The target is the bacterial flagellar protein FliS: MQNTATYRTNKLNTYLANEILNSSPEKLLIKVFDYAIVSSQKHDIVKTNEAIQQLINALRFDNEEMSAISTGLLRLYQFCQDQMRKRNYDVVKEILVQLRETWINVFRQVNSNGL

The starting binder is a nanobody, numbered sequentially along its chain: QVQLVESGGGSVQAGGSLRLSCAASGNTFRIQSMGWFRQAPGKEREGVAALIRISGNTYYADSVKGRFTVSLDNAKNTVYLQMNSLKPEDTALYYCAALETPIASLRLPREFADYWGQGTQVTVSA

Modelled complex:
């Protein structure tokens, strides 16, 4: 029986979306990712790293679960900023695209369950 | 802590199939992605396939697309790698890895994977 595992996964996804977005609308978060992705494709280090800094500044560390994922995301975002400075643009784009895909699917799951 | 234990390795002739399993135990709630890496003798460890738990998104190395499938059984906290149409170049020690962030680590530095298993050997003979 997978009901307990499914319930916890859905509740965690809802919690993460709300806490990570810092009450920002879903569309605004996606726009920040899109801006960072486009800027990285143009090799614009300054604009890309400023967008990533907005993602860093939105991280929440309110409890153990949030702190664990936010610490990992912080490390990943700082890695991206460093890779941009080293002109390793493709790895930054791949990471940002994957995170965008993850959040889009999470938002779909929340909306389909979100009554 | 999270512990990862791989199983299902072995020897098979080219064209054959194997299914690898990676069972996670401990604080498995922390796991946001799981994946498979492999290392052949004298080569660097390379990413094979990954799955993001919260989205269900999957990612594959180009060399295995269409032949390998990663899947997750949430009730058993077990990720699988179904390997079909195996080739001698698939011979390697296969490692399970898990991350506490929702990203596939196929091209990321090794240190981004938070947990590693001990590995299971896959040998594909011509």
């Amino acid at each position: 029986m997978q009901n307990t595992a499914t319930y916890r996964t859905n509740k965690l996804n809802t919690y993460l979306a709300n806490e990570i977005l810092n009450s920002s609308p879903e569309k605004l978060l996606i726009k920040v990712f899109d801006y960072a992705i486009v800027s990285s494709q143009k090799h614009d280090i300054v604009k890309t790293n400023e967008a990533i800094q907005q993602l860093i500044n939105a991280l929440r560390f309110d409890n153990e679960e949030m702190s664990a994922i936010s610490t990992g995301l912080l490390r990943l975002y700082q890695f991206c900023q460093d890779q941009m400075r080293k002109r390793n643009y493709d790895v930054v784009k791949e990471i940002l695209v994957q995170l965008r895909e993850t959040w889009i699917n999470v938002f779909r799951q929340v909306n389909s369950n979100g009554l | 802590q999270v512990q990862l234990v791989e199983s299902g390795g072995g020897s098979v002739q080219a064209g054959g199939s194997l299914r690898l399993s990676c069972a996670a135990s401990g604080n498995t709630f922390r796991i946001q992605s799981m994946g498979w890496f492999r290392q052949a003798p004298g080569k660097e460890r390379e990413g094979v396939a990954a799955l993001i738990r919260i989205s269900g998104n999957t990612y594959y190395a180009d060399s295995v697309k269409g032949r390998f499938t990663v899947s997750l059984d949430n009730a058993k906290n077990t990720v699988y790698l179904q390997m079909n149409s195996l080739k001698p170049e698939d011979t390697a020690l296969y490692y399970c890895a898990a991350l506490e962030t929702p990203i596939a680590s196929l091209r990321l530095p090794r240190e981004f994977a938070d947990y590693w298993g001990q590995g299971t050997q896959v040998t594909v003979s011509a």

Every structure and binding outcome here comes from computation, and none from experiment.

## Mutant 1

Would ordering T101H/R107N/L108Y/F112S give me a better predicted binder than the starting template?

No, a far worse one. In the template's CDR3, Thr101 lies against target Gly72, Arg107 forms a salt bridge with target Glu94, and Leu108 and Phe112 cover target Leu76, Phe79 and Ile95 between them. The mutant cannot be placed reliably. Losing both a charge and hydrophobic cover may be responsible, but the four effects cannot be separated.

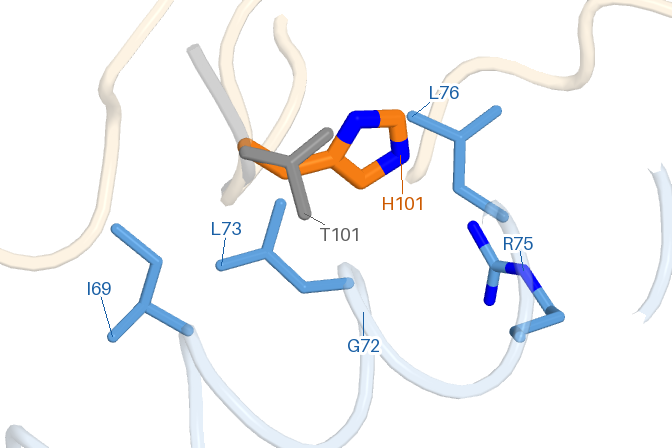
T101H, laid onto the template's pose near target Gly72 and Leu76, with the old side chain gray, the new one orange and target residues blue. Here and below, any dashes link polar atoms that lie close in one sampled model; the description keeps to bonds found in a majority of the models.

## Mutant 2

Is predicted binding lost with T101A/A104N?

No, it's gained. The pose shifts, and the smaller Ala101 rests against target Leu76 instead of Gly72. Asn104 only grazes target Gln98, to which Ala104 made a backbone hydrogen bond, while binder Ser55 gains a backbone hydrogen bond with target Gln109. A methyl group may suit the leucine surface, though neither substitution is tested alone. This mutant becomes the template.

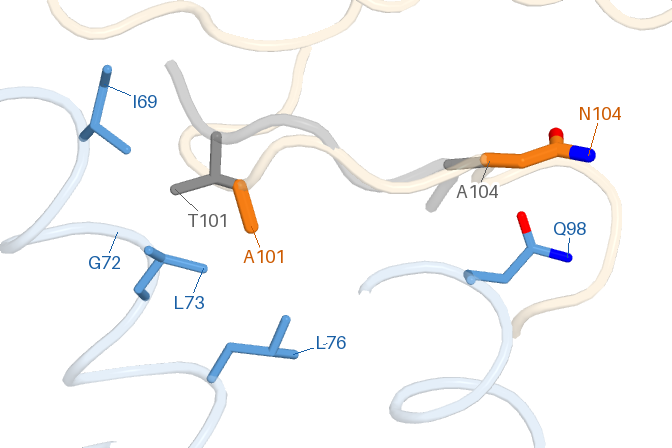
T101A/A104N with target Gly72, Leu76 and Gln98.

## Mutant 3

Is predicted binding to the target enhanced by F29I/I52L/A101L/P102V?

No, it is greatly diminished, and the model finds no dependable pose. In the template, CDR1 Phe29 touches target Ala68, and CDR2 Ile52 skims target Thr102. Binder Pro102 nestles against target Leu73, Leu99 and Thr102, with a backbone hydrogen bond to the last. Removing its rigid ring while enlarging neighboring Ala101 could distort CDR3, although the other substitutions may contribute.

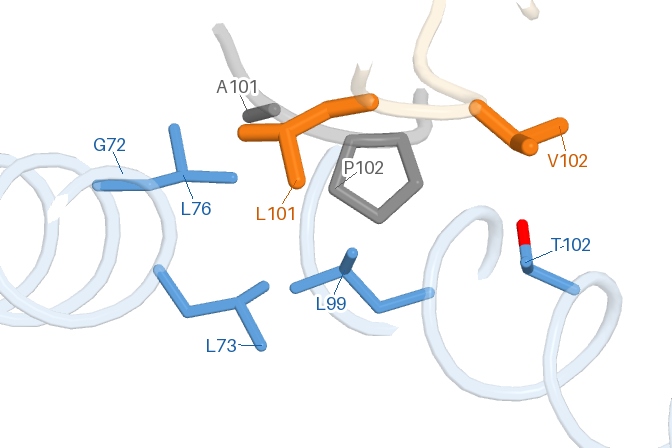
P102V and A101L with target Gly72, Leu73, Leu76, Leu99 and Thr102.

## Mutant 4

In the computational model, does F112L tighten or loosen the complex?

Neither; predicted binding is about the same. Leu112 keeps the phenylalanine's contacts with target Phe79 and Ile95 but lets go of Leu76. Binder Pro109 picks up target Val91, while Arg107 loses some contact with target Glu94. This hydrophobic patch apparently does not require an aromatic partner. The template stays.

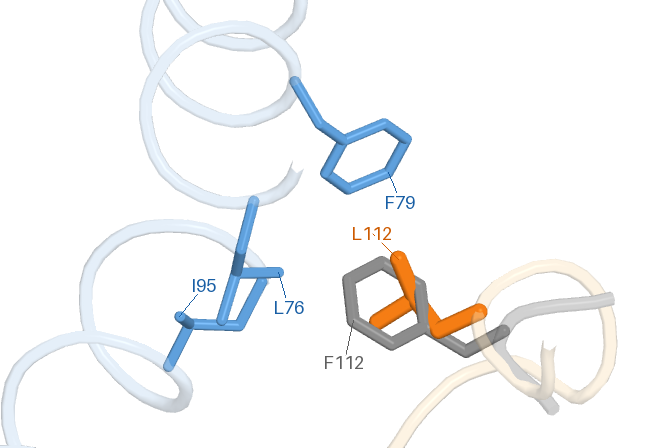
F112L with target Leu76, Phe79 and Ile95.

## Mutant 5

True or false: I52V/R53K/N57T/F112L is predicted to cost the binder some of its binding.

False; binding is retained at about the same level. In CDR2, Val52 skims target Thr102 as isoleucine did, and neither residue at binder position 53 makes a lasting contact. Thr57 hydrogen-bonds to target Asn105, which Asn57 simply leaned against. Leu112 here keeps all three hydrophobic partners. These conservative swaps seem tolerated, but none is carried forward.

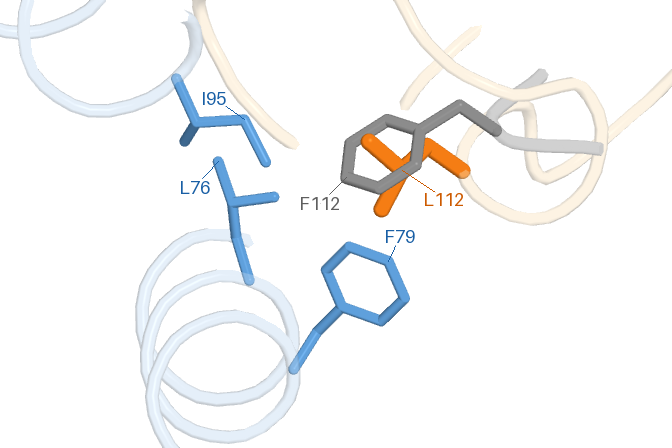
F112L with target Leu76, Phe79 and Ile95.

## Mutant 6

Would ordering F29W/S55E/G56T/N104G give me a better predicted binder than I have now?

No, a much worse one, with no trustworthy pose. The substitutions enlarge the side chain touching target Ala68 and put a charge on Ser55, whose backbone bonds to target Gln109. Binder Gly56 and Asn104 have little or no target contact, but removing one glycine and adding another could reshape both loops. No single cause can be assigned.

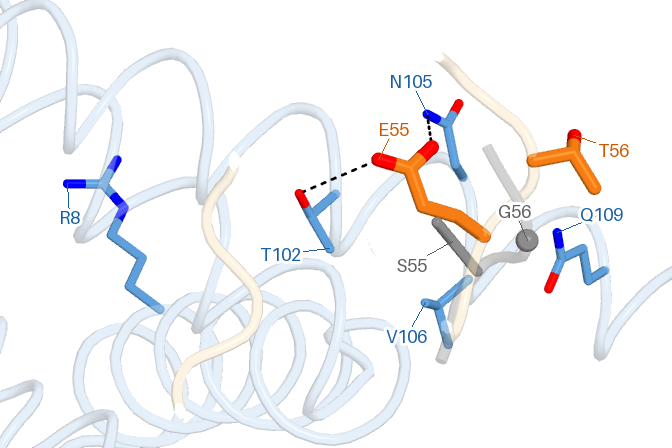
S55E and G56T with target Arg8, Asn105, Val106 and Gln109.

## Mutant 7

Is predicted binding lost with I103S?

Yes, binding declines. Ile103 of CDR3 fits against target Leu76, Gln98 and Leu99, whereas serine only brushes the first two. The salt bridge from binder Glu100 to target Arg75 also disappears, and new contacts from binder Ala101, Leu108 and Pro109 do not compensate. A short, polar side chain probably leaves this largely hydrophobic site underfilled.

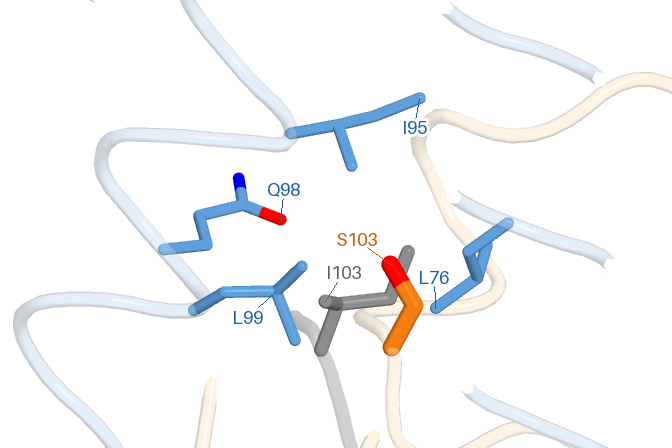
I103S with target Leu76, Ile95, Gln98 and Leu99.

## Mutant 8

Is predicted binding to the target enhanced by P102F/R107H?

No, it is sharply diminished, and the binder's position becomes uncertain. Phenylalanine may be too bulky for the proline's place beside target Leu73, Leu99 and Thr102. Histidine, shorter than arginine and mostly uncharged, is a poor candidate for the salt bridge to target Glu94. Either change could account for the result.

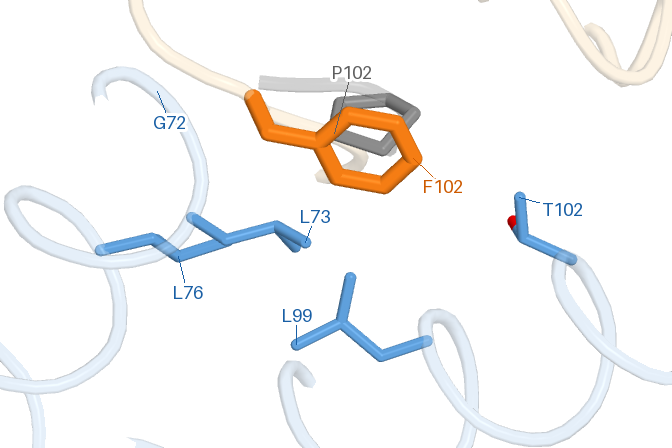
P102F with target Leu73, Leu76, Leu99 and Thr102.

## Mutant 9

In the computational model, does I54T/I103P tighten or loosen the complex?

It loosens the complex greatly, leaving no reliable pose. CDR2 Ile54 normally rests on target Thr102, Trp103 and Val106, and threonine offers them less hydrophobic surface. Proline at binder position 103 removes the isoleucine that meets target Leu76 and Leu99, and also constrains the backbone. Two hydrophobic anchors are probably weakened at once.

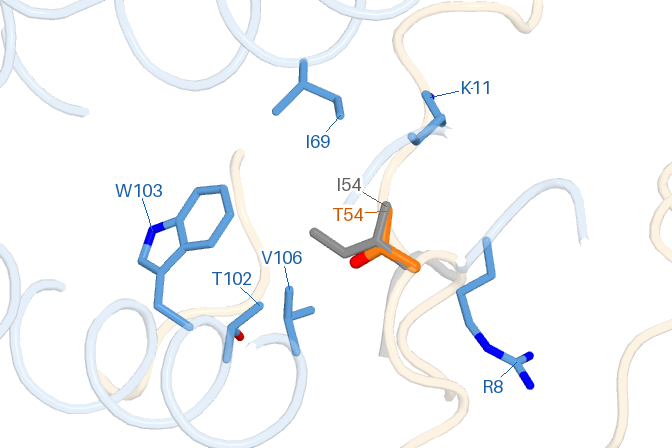
I54T, laid onto the template's pose, with target Thr102, Trp103 and Val106.

## Mutant 10

True or false: A101G is predicted to cost the binder some of its binding.

True, a great deal is lost, and the model cannot settle on a pose. Glycine removes only the methyl group touching target Leu76, but it also frees the backbone. Since both threonine and alanine support a complex, this CDR3 position seems to need a side chain, for contact, loop shape or both.

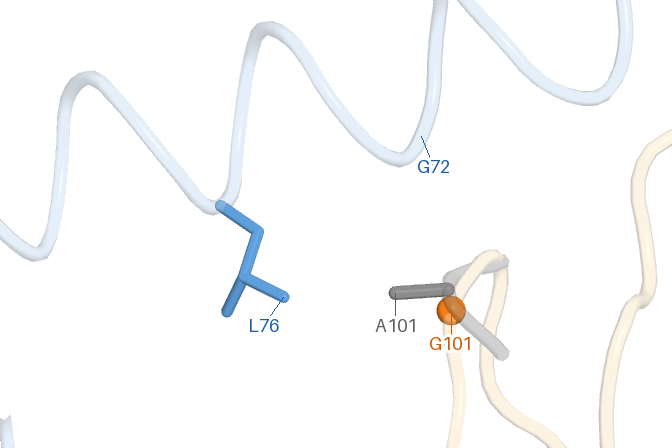
A101G, laid onto the template's pose, with target Gly72 and Leu76.

## Mutant 11

Would ordering S55V/E100D/R107K/F112M give me a better predicted binder than I have now?

No, a far worse one that cannot be docked with confidence. Asp100 and Lys107 keep their charges but have less reach, which may compromise the salt bridges to target Arg75 and Glu94. Val55 adds branching near target Gln109, and Met112 brings a flexible chain to the patch around target Phe79. Which substitution matters most is unresolved.

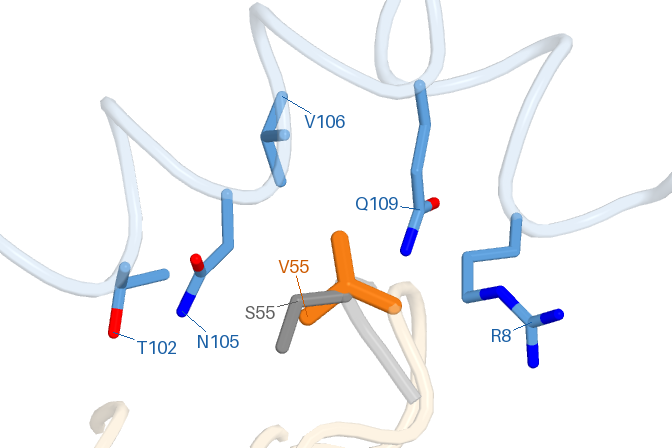
S55V with target Asn105, Val106 and Gln109.

## Mutant 12

Is predicted binding lost with I52V/N57T/F112L/A113L?

No, it's gained. Val52 still skims target Thr102, Thr57 hydrogen-bonds to target Asn105, and Leu112 retains only target Phe79. Binder Arg107 and Pro109 gain target Gln98 and Val91 respectively, while Ile103 loses target Leu76. Compared with mutant 5, this one keeps Arg53 and adds Leu113. Neither has a lasting target contact, so the contacts leave the gain unexplained. All four substitutions enter the template.

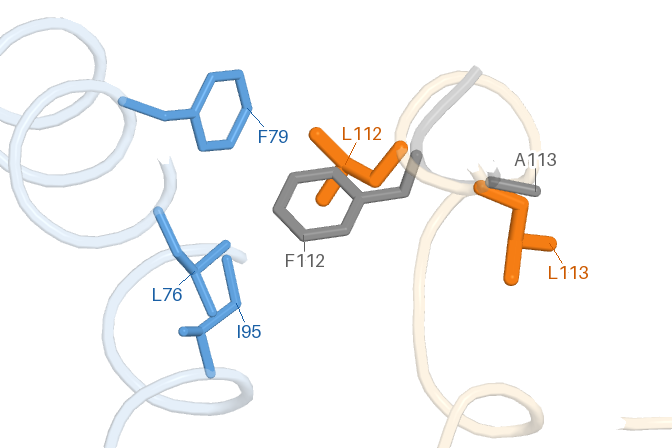
F112L and A113L with target Leu76, Phe79 and Ile95.

## Mutant 13

Is predicted binding to the target enhanced by S55P/Y59P?

No, it is severely diminished, and no convincing pose remains. In CDR2, Ser55 touches target Asn105 and bonds through its backbone to target Gln109, while Tyr59 lies against target Glu101. Proline restricts the backbone and lacks an amide hydrogen, so introducing two could deform the loop and its adjoining strand.

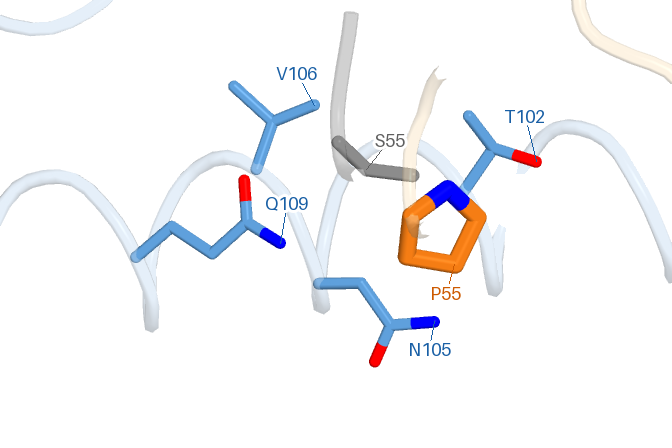
S55P with target Asn105, Val106 and Gln109.

## Mutant 14

In the computational model, does S105L tighten or loosen the complex?

It tightens the complex greatly. Neither serine nor leucine at this CDR3 position holds a steady contact with the target, but binder Ile103 regains target Leu76. Leucine may stabilize a loop shape that seats its neighbors better, though the contacts hardly explain so large a gain. S105L joins the template.

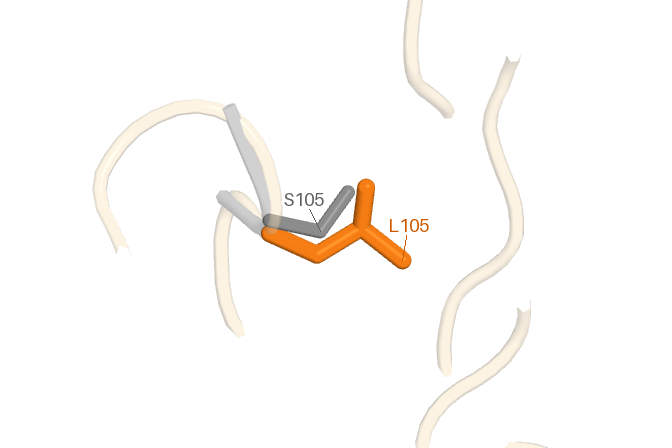
S105L, with no target residue close enough to be drawn.

## Mutant 15

True or false: A101Y/D114W is predicted to cost the binder some of its binding.

True, much is lost. Tyr101 still meets target Gly72 and Leu76, but Trp114 gives up the aspartate's salt bridge to target Arg75 and finds no steady partner. Binder Pro102 gains target Leu99, yet Ile103 loses target Leu76 and Ile95, and Leu108 also loses Ile95. The bulky tyrosine may displace CDR3, the missing charge may matter, or both.

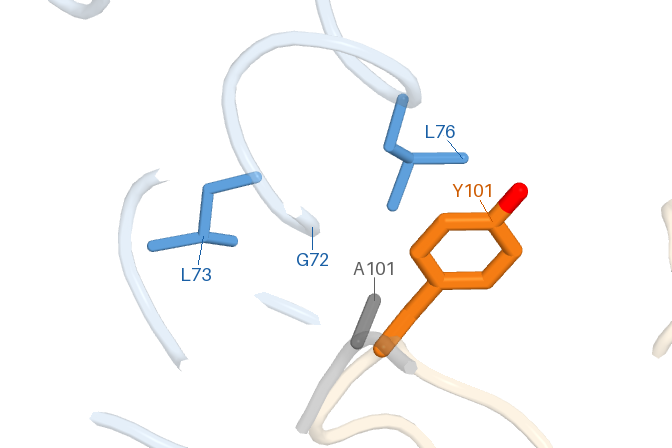
A101Y with target Gly72, Leu73 and Leu76.

## What FliS wants from a binder

The best design is mutant 14, which carries I52V/N57T/T101A/A104N/S105L/F112L/A113L and is predicted to bind far better than the starting nanobody: QVQLVESGGGSVQAGGSLRLSCAASGNTFRIQSMGWFRQAPGKEREGVAALVRISGTTYYADSVKGRFTVSLDNAKNTVYLQMNSLKPEDTALYYCAALEAPINLLRLPRELLDYWGQGTQVTVSA

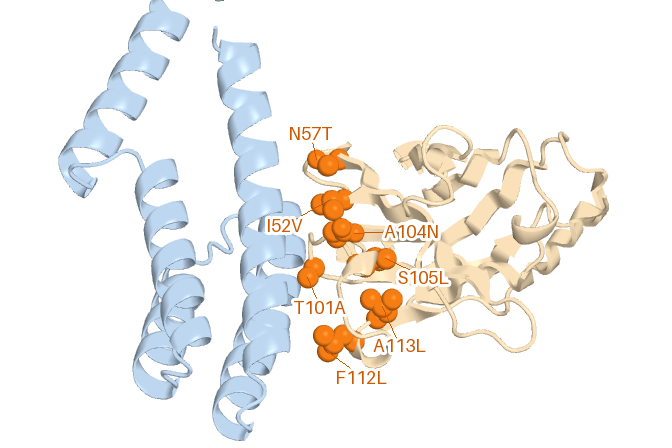
The final complex, with the target pale blue, the binder pale orange and side chains that differ from the start as orange spheres.

The predictions favor a CDR3 that lays hydrophobic side chains along the target's helices. Binder position 101 suits a small residue, but not glycine, beside target Gly72 and Leu76. Ile103 supplies hydrophobic bulk against target Leu76, Ile95 and Leu99, flanked by Pro102 at target Leu73 and Leu108 at target Ile95. Either leucine or phenylalanine serves at binder position 112, facing target Phe79. Leucine is favored at binder position 105, apparently indirectly.

Around this core, the favored design pairs binder Glu100 and Asp114 with target Arg75, and binder Arg107 with target Glu94. CDR2 sets Ile54 against target Trp103 and Val106, while Ser55 and Thr57 hydrogen-bond to target Gln109 and Asn105.

The predictions most directly disfavor glycine at binder position 101 and serine at 103. With less certainty, because these changes come only in combinations, they also argue against bulky residues at 101, replacing Pro102, altering the salt-bridging residues and adding prolines to CDR2.